# Tuning an antibody against a wheat pectinesterase inhibitor domain

The starting design is an antibody Fv that sits across a helical face of a pectinesterase inhibitor domain-containing protein from wheat (Triticum). All structures and outcomes here are predictions from a structural model, plausible but untested by experiment.

Target sequence: MAEDLPRLSPQSALKMDQRKTAATTHFLASEGAAEADTWGLAKTAVLIGINLADDAIFDLTHGKILPEPKDKKAEAAMDACVKAYDKVGLAFAEASDELRARRYPAAKEEMASVAPLLQRCDGGLVKVGLPSPLPRYSADCLQTTIIGIAITNLVK

Starting design: VH: EVQLLESGGGLVRPGGSLRLSCAASEFSVEVSIMVWVRQAPGKGLEWVSAIFRAGSITYYADSVKSRFTISRDNSKNTLYLQMNSLRAEDTAVYYCARRLSYDPYSGFLWGRGTLVTVSS VL: QSVLTQPPSVSAAPGQKVAVSCSGSSSNIRIGYFSWYQQLPGTAPKLLIYDSNKRASGIPDRFSGSKSGTSATLGITGLQTGDEADYYCGTFDLSKSFQVFGGGTRLTVL

Modelled complex:
């Protein structure tokens, strides 16, 4: 029974997502998701987003993902991605703080700010003829915001 | 006002251990980027260790790697630095600092510091 | 052997202005946002400037910052005797994924 999901109310939000992604799978497998209330699931989604952003920054700065750029335009595009993912991490961190303060509209606004940041990184790479070095991170961060916003809408 | 308060410094012999604490107020250490920085007497600032927002990513200066461990206790809102196998060159004021939550890659707010003296 | 080089000292008379330089020696700091700290004798460092040119809360506008490539400058106008302190620049280093500091500059107000 590989798809045995928690019976909490947030299950309807997960079922509404017709696309299973690595972010959805990671969220469902995370410690505590099966036993969390709606608020706890929203918090878990935000913490997953923080982990994704921090991992992306580490991989961009130390990792096997960034080859040494061959010209200044490629260098600038890759640098912009490091800055973008740090701002993604900040957005999820602020969403965590807003959830703790029970300011749910503000938490959703912070999560919603993630997509434009990802687009700036990916768009910048396209402009210099590079594929995104982080296709998994970008898709997973975006899906994490979708899941987090949907679950946050159910907290009341 | 002061948002970071370090404690746990003192006199210790070479080879000894100390644990520094940094009590935070007005913000959550959970999901915060926080650091330890030290300053030997009459010297400049030296980065010691950092813990990233998720807590799973930590960094250490080469001079302290394997001897020092950064950690935090979210329930006490406190950052720690466990210092083992202390050496005379570890003598310094140790500062706890947090990165501004709205200022990527720059800007830290500092605690008052706690003095560690490693001497026979 | 700091990645960031600062002059050991600068001086000027009350009411005058000074600039404190911070010269980067490595392209690994090219994406860093510069910060500046004031350390009065016997005290903890205090944030003056973050994001290269933004003043921290409570810092008067006679303190300013700027960045050019891997170098930064702290400007202080209308010098006061209370400005006598050590000043440190700091920035992110890509190769280390954490903050590095300059060696510090002692400001004397004569």
């Amino acid at each position: 029974m590989a798809e045995d999901l928690p019976r909490l109310s947030p299950q309807s939000a997960l079922k509404m997502d017709q696309r299973k992604t690595a972010a959805t799978t990671h969220f469902l497998a995370s410690e505590g998701a099966a036993e969390a209330d709606t608020w706890g699931l929203a918090k878990t989604a935000v913490l997953i987003g923080i982990n994704l952003a921090d991992d992306a920054i580490f991989d961009l700065t130390h990792g096997k993902i960034l080859p040494e750029p061959k010209d200044k335009k490629a260098e600038a595009a890759m640098d912009a991605c490091v800055k973008a993912y740090d701002k993604v991490g900040l957005a999820f961190a602020e969403a965590s703080d807003e959830l703790r303060a029970r300011r749910y509209p503000a938490a959703k606004e912070e999560m919603a700010s993630v997509a434009p940041l990802l687009q700036r990184c990916d768009g910048g790479l396209v402009k210099v003829g590079l594929p995104s070095p982080l296709p998994r991170y970008s898709a997973d961060c975006l899906q994490t915001t979708i899941i987090g916003i949907a679950i946050t809408n159910l907290v009341k | 006002e002061v948002q970071l308060l370090e404690s746990g410094g003192g006199l210790v012999r070479p080879g000894g251990s100390l644990r520094l604490s940094c009590a935070a107020s007005e913000f959550s250490v959970e999901v915060s980027i926080m650091v330890w920085v030290r300053q030997a007497p009459g010297k400049g600032l030296e980065w010691v260790s950092a813990i990233f927002r998720a807590g799973s990513i930590t960094y250490y200066a080469d001079s302290v790697k394997s001897r020092f461990t950064i950690s935090r206790d979210n329930s006490k809102n406190t950052l720690y630095l466990q210092m083992n196998s202390l050496r005379a060159e570890d003598t310094a004021v140790y500062y706890c600092a947090r990165r501004l939550s709205y200022d990527p890659y720059s800007g830290f707010l500092w605690g008052r510091g706690t003095l560690v003296t490693v001497s026979s | 052997q700091s990645v960031l080089t600062q002059p050991p000292s600068v001086s000027a008379a009350p009411g005058q202005k000074v600039a404190v330089s911070c010269s980067g020696s490595s392209s690994n700091i090219r994406i860093g946002y510069f910060s500046w700290y004031q350390q009065l004798p016997g005290t903890a460092p205090k944030l003056l400037i973050y994001d290269s040119n933004k003043r921290a809360s409570g810092i008067p506008d006679r303190f300013s910052g700027s960045k050019s490539g891997t170098s930064a400058t702290l400007g202080i106008t209308g010098l006061q005797t209370g400005d006598e302190a050590d000043y440190y620049c700091g920035t992110f280093d890509l190769s280390k994924s954490f903050q590095v500091f300059g060696g510090g500059t002692r400001l004397t107000v004569l």

Binder residues are marked HC for the heavy chain or LC for the light chain, and unmarked residues belong to the target. Numbering runs sequentially along each chain.

The target's face mixes acidic side chains with hydrophobic patches. CDR-H2 gathers around Asp54, with HC Arg53 forming salt bridges to both Asp54 and Asp86, while HC Ile57 and HC Tyr59 rest against Phe58. From CDR-H3, HC Arg99 also pairs with Asp86. On one flank, HC Glu30 meets Lys43 and HC Val31 sits against Ile50 and Ala93. On the other, LC Arg30 pairs with Glu75 and Asp79.

Each trial alters the template, meaning the best design so far, which at first is the starting design.

Trial 1. With HC Ala54Tyr, predicted affinity falls sharply, and the template stays as it is. The alanine, in CDR-H2, lies against Asn51 while its backbone hydrogen bonds to Asp54. With tyrosine there, the model cannot place the antibody reliably. A backbone this close to a helix probably leaves too little room for a large aromatic ring.

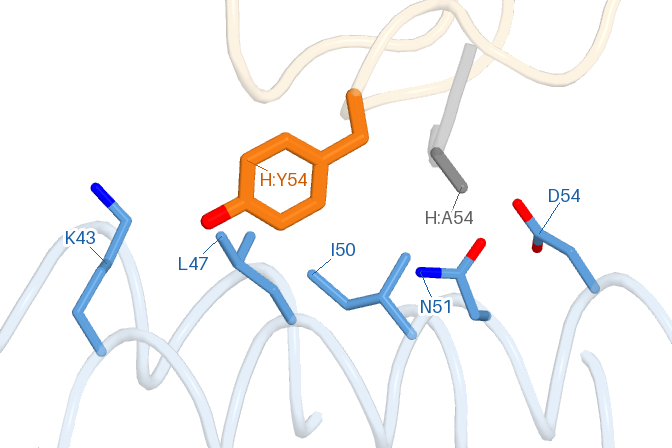
HC Ala54Tyr laid onto the template's pose near target Ile50, Asn51 and Asp54, with the old side chain in gray, the new one in orange and target residues in blue. In every panel, a dashed line is a polar contact in that particular model; only those that persist from model to model count as bonds in the text.

Trial 2. LC Ala56Pro/Phe92Tyr is inferior by the score and is set aside. LC Ala56, in CDR-L2, has no lasting contact with the target, and LC Phe92, in CDR-L3, only grazes Thr61. Proline restricts the backbone and tyrosine adds a hydroxyl, so either could disturb its loop. The variant has no dependable pose, however, and the sparse original contacts do not explain the loss.

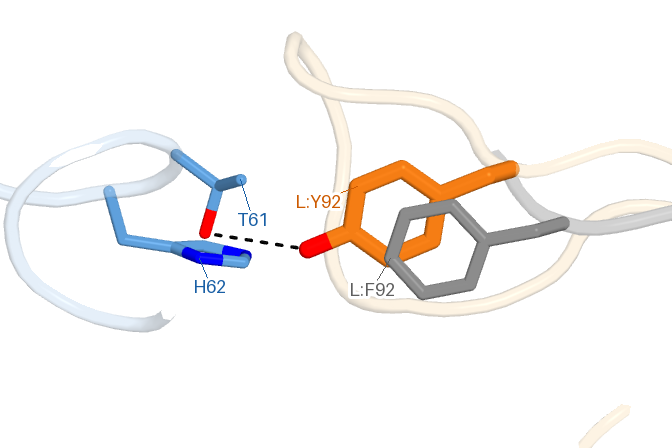
LC Phe92Tyr with target Thr61 and His62.

Trial 3. For HC Val31Thr/Tyr105Phe, predicted affinity is lower, so neither change is kept. In the template, HC Val31 of CDR-H1 touches Ile50 and Ala93, and HC Tyr105 of CDR-H3 lies on Val82 and Asp86. The variant's placement is uncertain. Threonine has nearly the shape of valine but brings a hydroxyl to a nonpolar patch, which may be costly, although its effect cannot be separated from that of the phenylalanine.

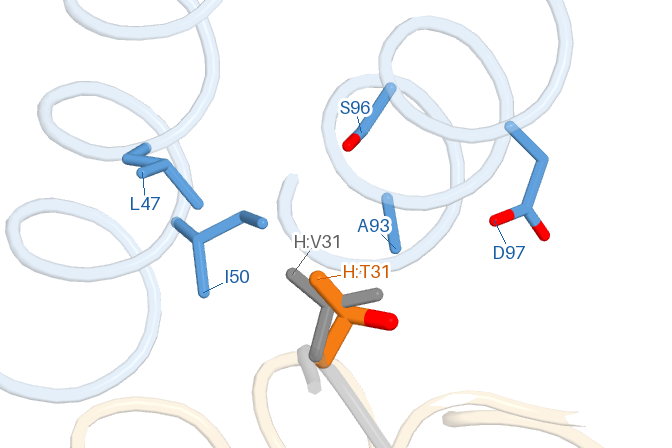
HC Val31Thr with target Leu47, Ile50 and Ala93.

Trial 4. HC Val31Leu/Ile57Val comes next, and predicted affinity decreases greatly, leaving the template in place. Both changes preserve hydrophobic character, yet the model finds no convincing way to dock the variant. Leucine may crowd the spot by Ile50 and Ala93, while the shorter valine in CDR-H2 may lose some of the isoleucine's contact with Asp54 and Phe58. Either or both could be responsible.

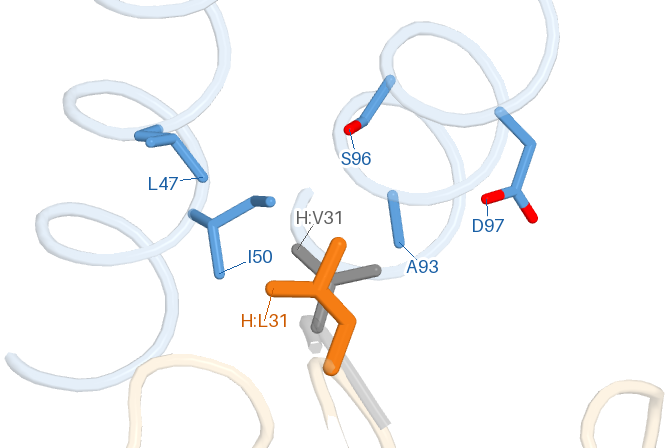
HC Val31Leu with target Ile50, Ala93, Ser96 and Asp97.

Trial 5. LC Ile31Lys is far inferior by the score and is dropped. The isoleucine, in CDR-L1, rests against Asp79 and Val82. A lysine could in principle pair with the aspartate, but no reliable pose emerges. This spot may need a branched hydrophobic surface more than a charge, and nearby Lys83 could repel another positive group.

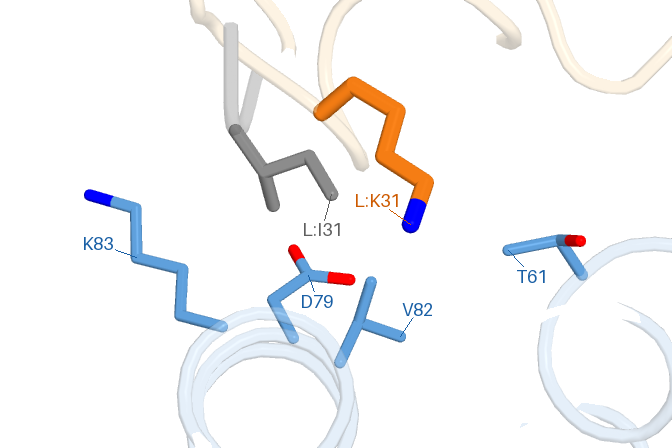
LC Ile31Lys with target Asp79, Val82 and Lys83.

Trial 6. With HC Ser28Arg/Ile57Leu, predicted affinity is much lower, and the template carries on. HC Ser28, in CDR-H1, only brushes Asp97 and Arg100, so an arginine there would face both an opposite and a like charge. Leucine moves the branch point of the side chain that lies on Asp54 and Phe58. The modelled complex is too uncertain to show which matters.

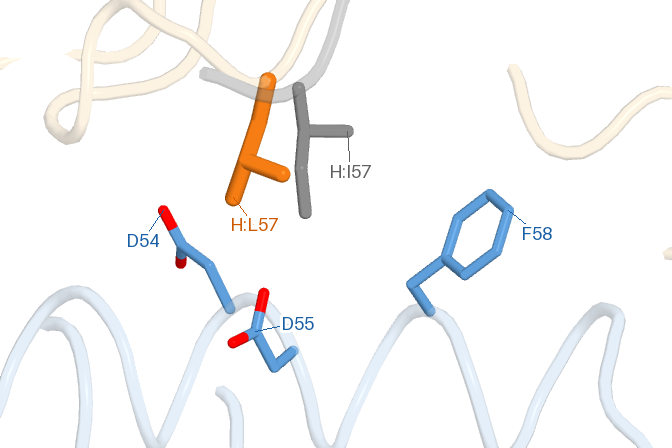
HC Ile57Leu laid onto the template's pose, with target Asp54, Asp55 and Phe58.

Trial 7. HC Ser28Tyr/Tyr105Asn makes predicted affinity fall steeply and is discarded. It puts a bulky ring at the rim near Asp97 and Arg100 and removes the ring that covers Val82 and Asp86. Again the antibody has no trustworthy placement. Both large replacements for HC Ser28 have fared badly, which hints at limited room, but each came with another change.

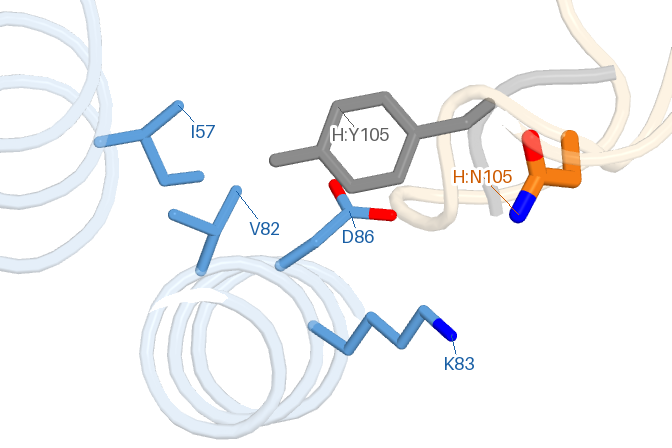
HC Tyr105Asn laid onto the template's pose, with target Val82, Lys83 and Asp86.

Trial 8. With HC Ala54Ser/Ile57Arg, predicted affinity rises, and this variant becomes the template. The serine keeps the alanine's contact with Asn51 and its backbone hydrogen bond to Asp54, and adds a side-chain hydrogen bond to that aspartate. The arginine still lies along Asp54 and Phe58 but also reaches Asp55 to form a salt bridge. Elsewhere, HC Arg53 loses its bridge to Asp54 and gains contact with Leu90, while HC Tyr105 meets Lys83. The pair plausibly helps by adding polar bonds without giving up packing, though the credit cannot be divided here.

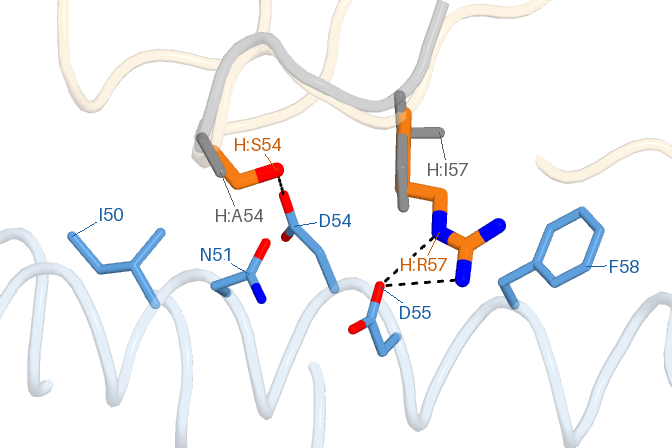
HC Ala54Ser/Ile57Arg with target Asn51, Asp54, Asp55 and Phe58.

Trial 9. HC Tyr102Lys/LC Ser97Asn is superior by the score, and both changes are carried forward. In CDR-H3, the tyrosine has no steady partner, whereas the lysine lies against Glu94. Their opposite charges may help, although no salt bridge is modelled. In CDR-L3, the serine's hydrogen bond, which goes to Thr61 in the outgoing template, gives way to glancing contacts between the asparagine and Ile57, Phe58, Thr61 and His62 of the target. LC Ile31 also regains contact with Val82. Either change could account for the improvement.

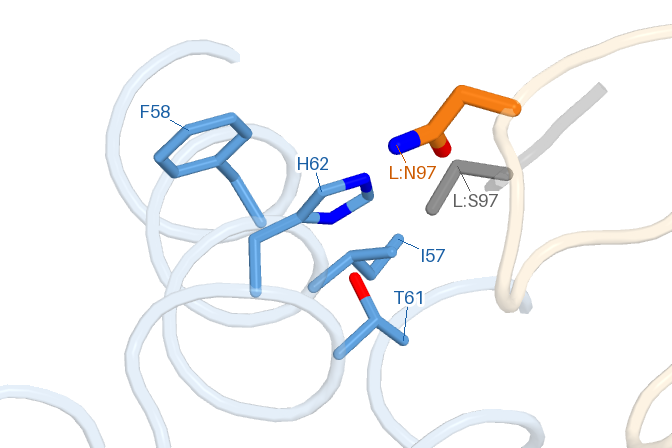
LC Ser97Asn with target Ile57, Phe58, Thr61 and His62.

Trial 10. HC Tyr105Ser is made alone, and predicted affinity increases, giving a new template. By this stage the tyrosine has left its starting contacts and only skims Lys87. The serine makes no stable contact at all, and HC Lys102 loses its touch on Glu94, so the contacts do not explain the gain. Perhaps shedding an underused ring lets CDR-H3 settle more comfortably.

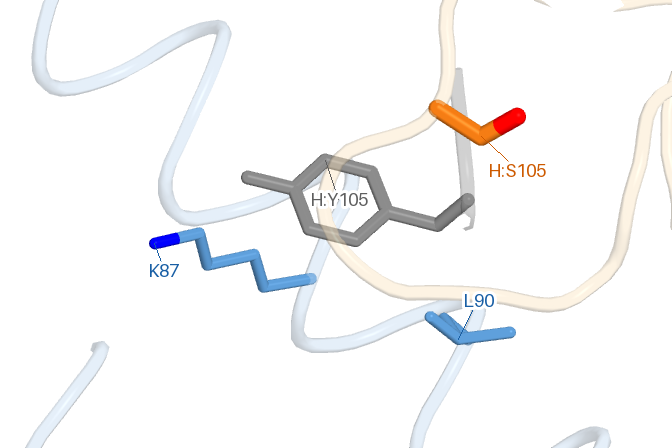
HC Tyr105Ser with target Lys87 and Leu90.

Trial 11. For HC Ser56Pro/Asp103Asn, predicted affinity decreases, and the template is retained. HC Ser56, in CDR-H2, hydrogen bonds to Asn51, and proline gives up that contact. HC position 103, in CDR-H3, only grazes Leu90 with either side chain. The salt bridge that HC Glu30 by now makes with Arg100 is lost, as is the contact of HC Tyr59 with Phe58, while HC Arg53 picks up Ile50 and HC Pro104 picks up Leu90. A missing hydrogen bond and a constrained loop are a reasonable explanation, but the asparagine may contribute.

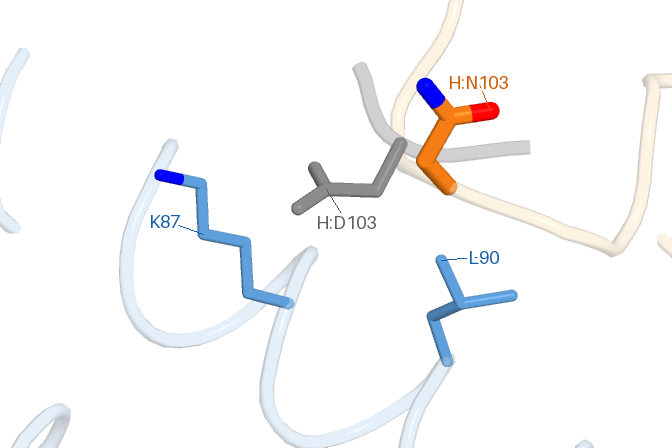
HC Asp103Asn with target Lys87 and Leu90.

Trial 12. HC Ser56Ile/LC Leu94Phe leaves predicted affinity about the same and is not adopted. The isoleucine trades the hydrogen bond to Asn51 for a faint touch. LC Leu94, in CDR-L3, began beside Thr61 but now sits on Val82 and Asp86, and phenylalanine keeps those contacts while extending to the target's Ile57. Extra packing may offset the lost bond, or both changes may matter little.

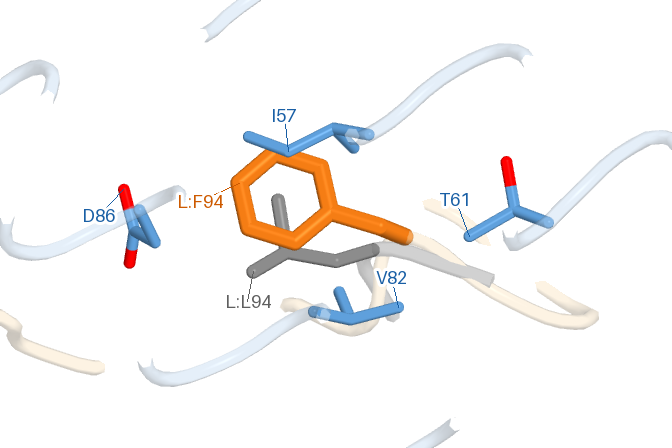
LC Leu94Phe with target Ile57, Thr61, Val82 and Asp86.

Trial 13. With LC Leu94Lys, predicted affinity is lower, so the leucine stays. The lysine leaves Val82 and Asp86 to lie against Thr61 and form a salt bridge with Asp79. LC Ser95 gains a backbone hydrogen bond to His62, while LC Ile31 loses contact with Lys83. The new polar bonds apparently fail to repay the lost packing. Exposed salt bridges are often worth little, because water already stabilizes both charges.

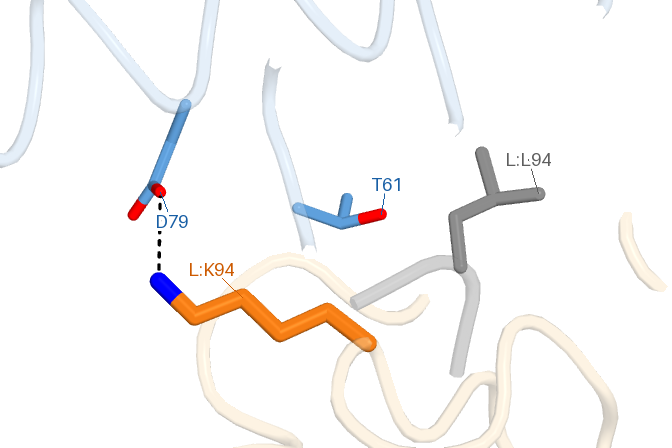
LC Leu94Lys with target Thr61 and Asp79, the template laid onto the variant's pose.

Trial 14. HC Ser54Asp/LC Ser95Asn is far inferior by the score, and neither change survives. At LC position 95, in CDR-L3, both side chains merely brush Thr61 and His62. At HC position 54, the serine's packing and hydrogen bonds disappear, and a carboxylate now sits close to the target's Asp54. HC Glu30 also loses its bridge to Arg100, while HC Arg53 gains contact with Ile50. Repulsion between the aspartates is the likeliest cause, though that change is not tested alone.

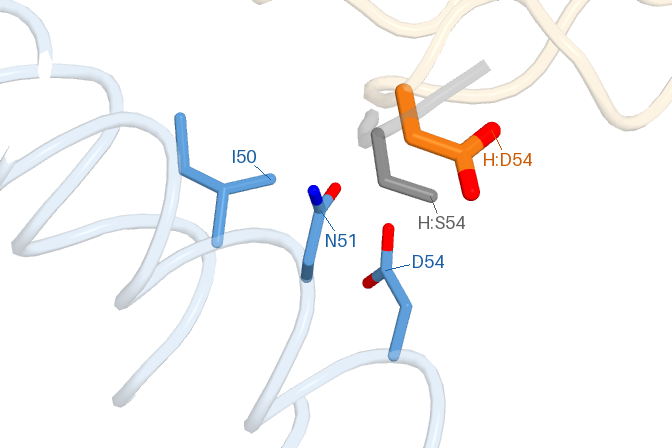
HC Ser54Asp with target Ile50, Asn51 and Asp54.

Trial 15. With HC Ser54Gly, predicted affinity is essentially unchanged, and the template keeps its serine. Glycine preserves the backbone hydrogen bond to Asp54 but loses the side-chain bond and the packing against Asn51 and Asp54. The bridge from HC Glu30 to Arg100 goes too. This suggests that small size and the backbone bond matter more here than the hydroxyl, and that the Arg100 bridge is dispensable.

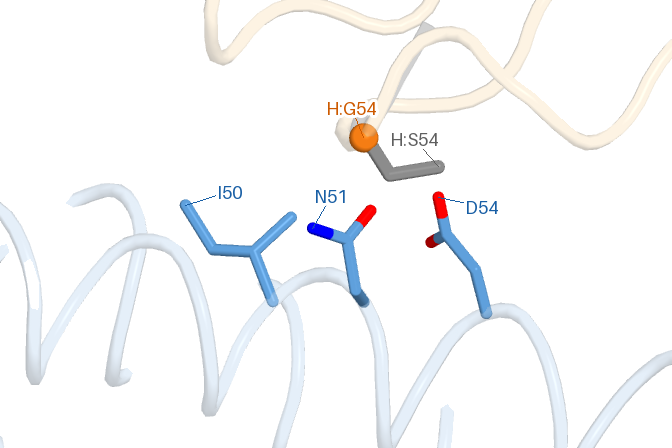
HC Ser54Gly with target Ile50, Asn51 and Asp54.

The best design overall is the template from trial 10, which carries HC Ala54Ser/Ile57Arg/Tyr102Lys/Tyr105Ser and LC Ser97Asn. Its predicted affinity is far higher than that of the starting design, and its interface is modelled with confidence.

Final design: VH: EVQLLESGGGLVRPGGSLRLSCAASEFSVEVSIMVWVRQAPGKGLEWVSAIFRSGSRTYYADSVKSRFTISRDNSKNTLYLQMNSLRAEDTAVYYCARRLSKDPSSGFLWGRGTLVTVSS VL: QSVLTQPPSVSAAPGQKVAVSCSGSSSNIRIGYFSWYQQLPGTAPKLLIYDSNKRASGIPDRFSGSKSGTSATLGITGLQTGDEADYYCGTFDLSKNFQVFGGGTRLTVL

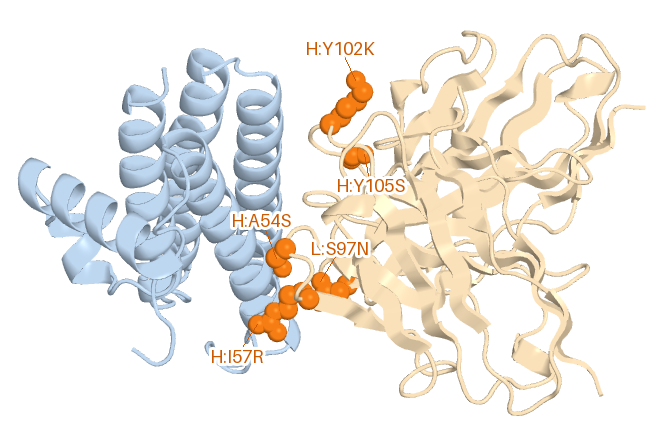
The whole final complex, with the target in pale blue, the binder in pale orange and the side chains that differ from the start as orange spheres.

The predictions favor a binder that meets this target's acidic residues with well-placed arginines: HC Arg53 and HC Arg99 at Asp86, HC Arg57 at Asp55, and LC Arg30 at Glu75 and Asp79. HC Glu30 answers the basic edge at Lys43. Most of these pairings are supported by the modelled pose alone, since only HC position 57 is varied. In CDR-H2, the favored residue at HC position 54 is small and uncharged, such as serine or glycine, with its backbone bonded to Asp54. Around it, HC Ser56 bonds to Asn51, and the rings of HC Phe52 and HC Tyr59 cover Asp54 and Phe58.

Between the charges, the predictions favor hydrophobic side chains: valine at HC position 31 against Ile50 and Ala93, isoleucine at LC position 31 against Lys83, and leucine or possibly phenylalanine at LC position 94 against Val82 and Asp86. At HC position 105, serine is preferred to a tyrosine that has lost its packing. The changes to avoid, by these predictions, are bulk and probably negative charge at HC position 54, and lysine in place of the hydrophobic residues at LC positions 31 and 94, even with an acidic partner within reach.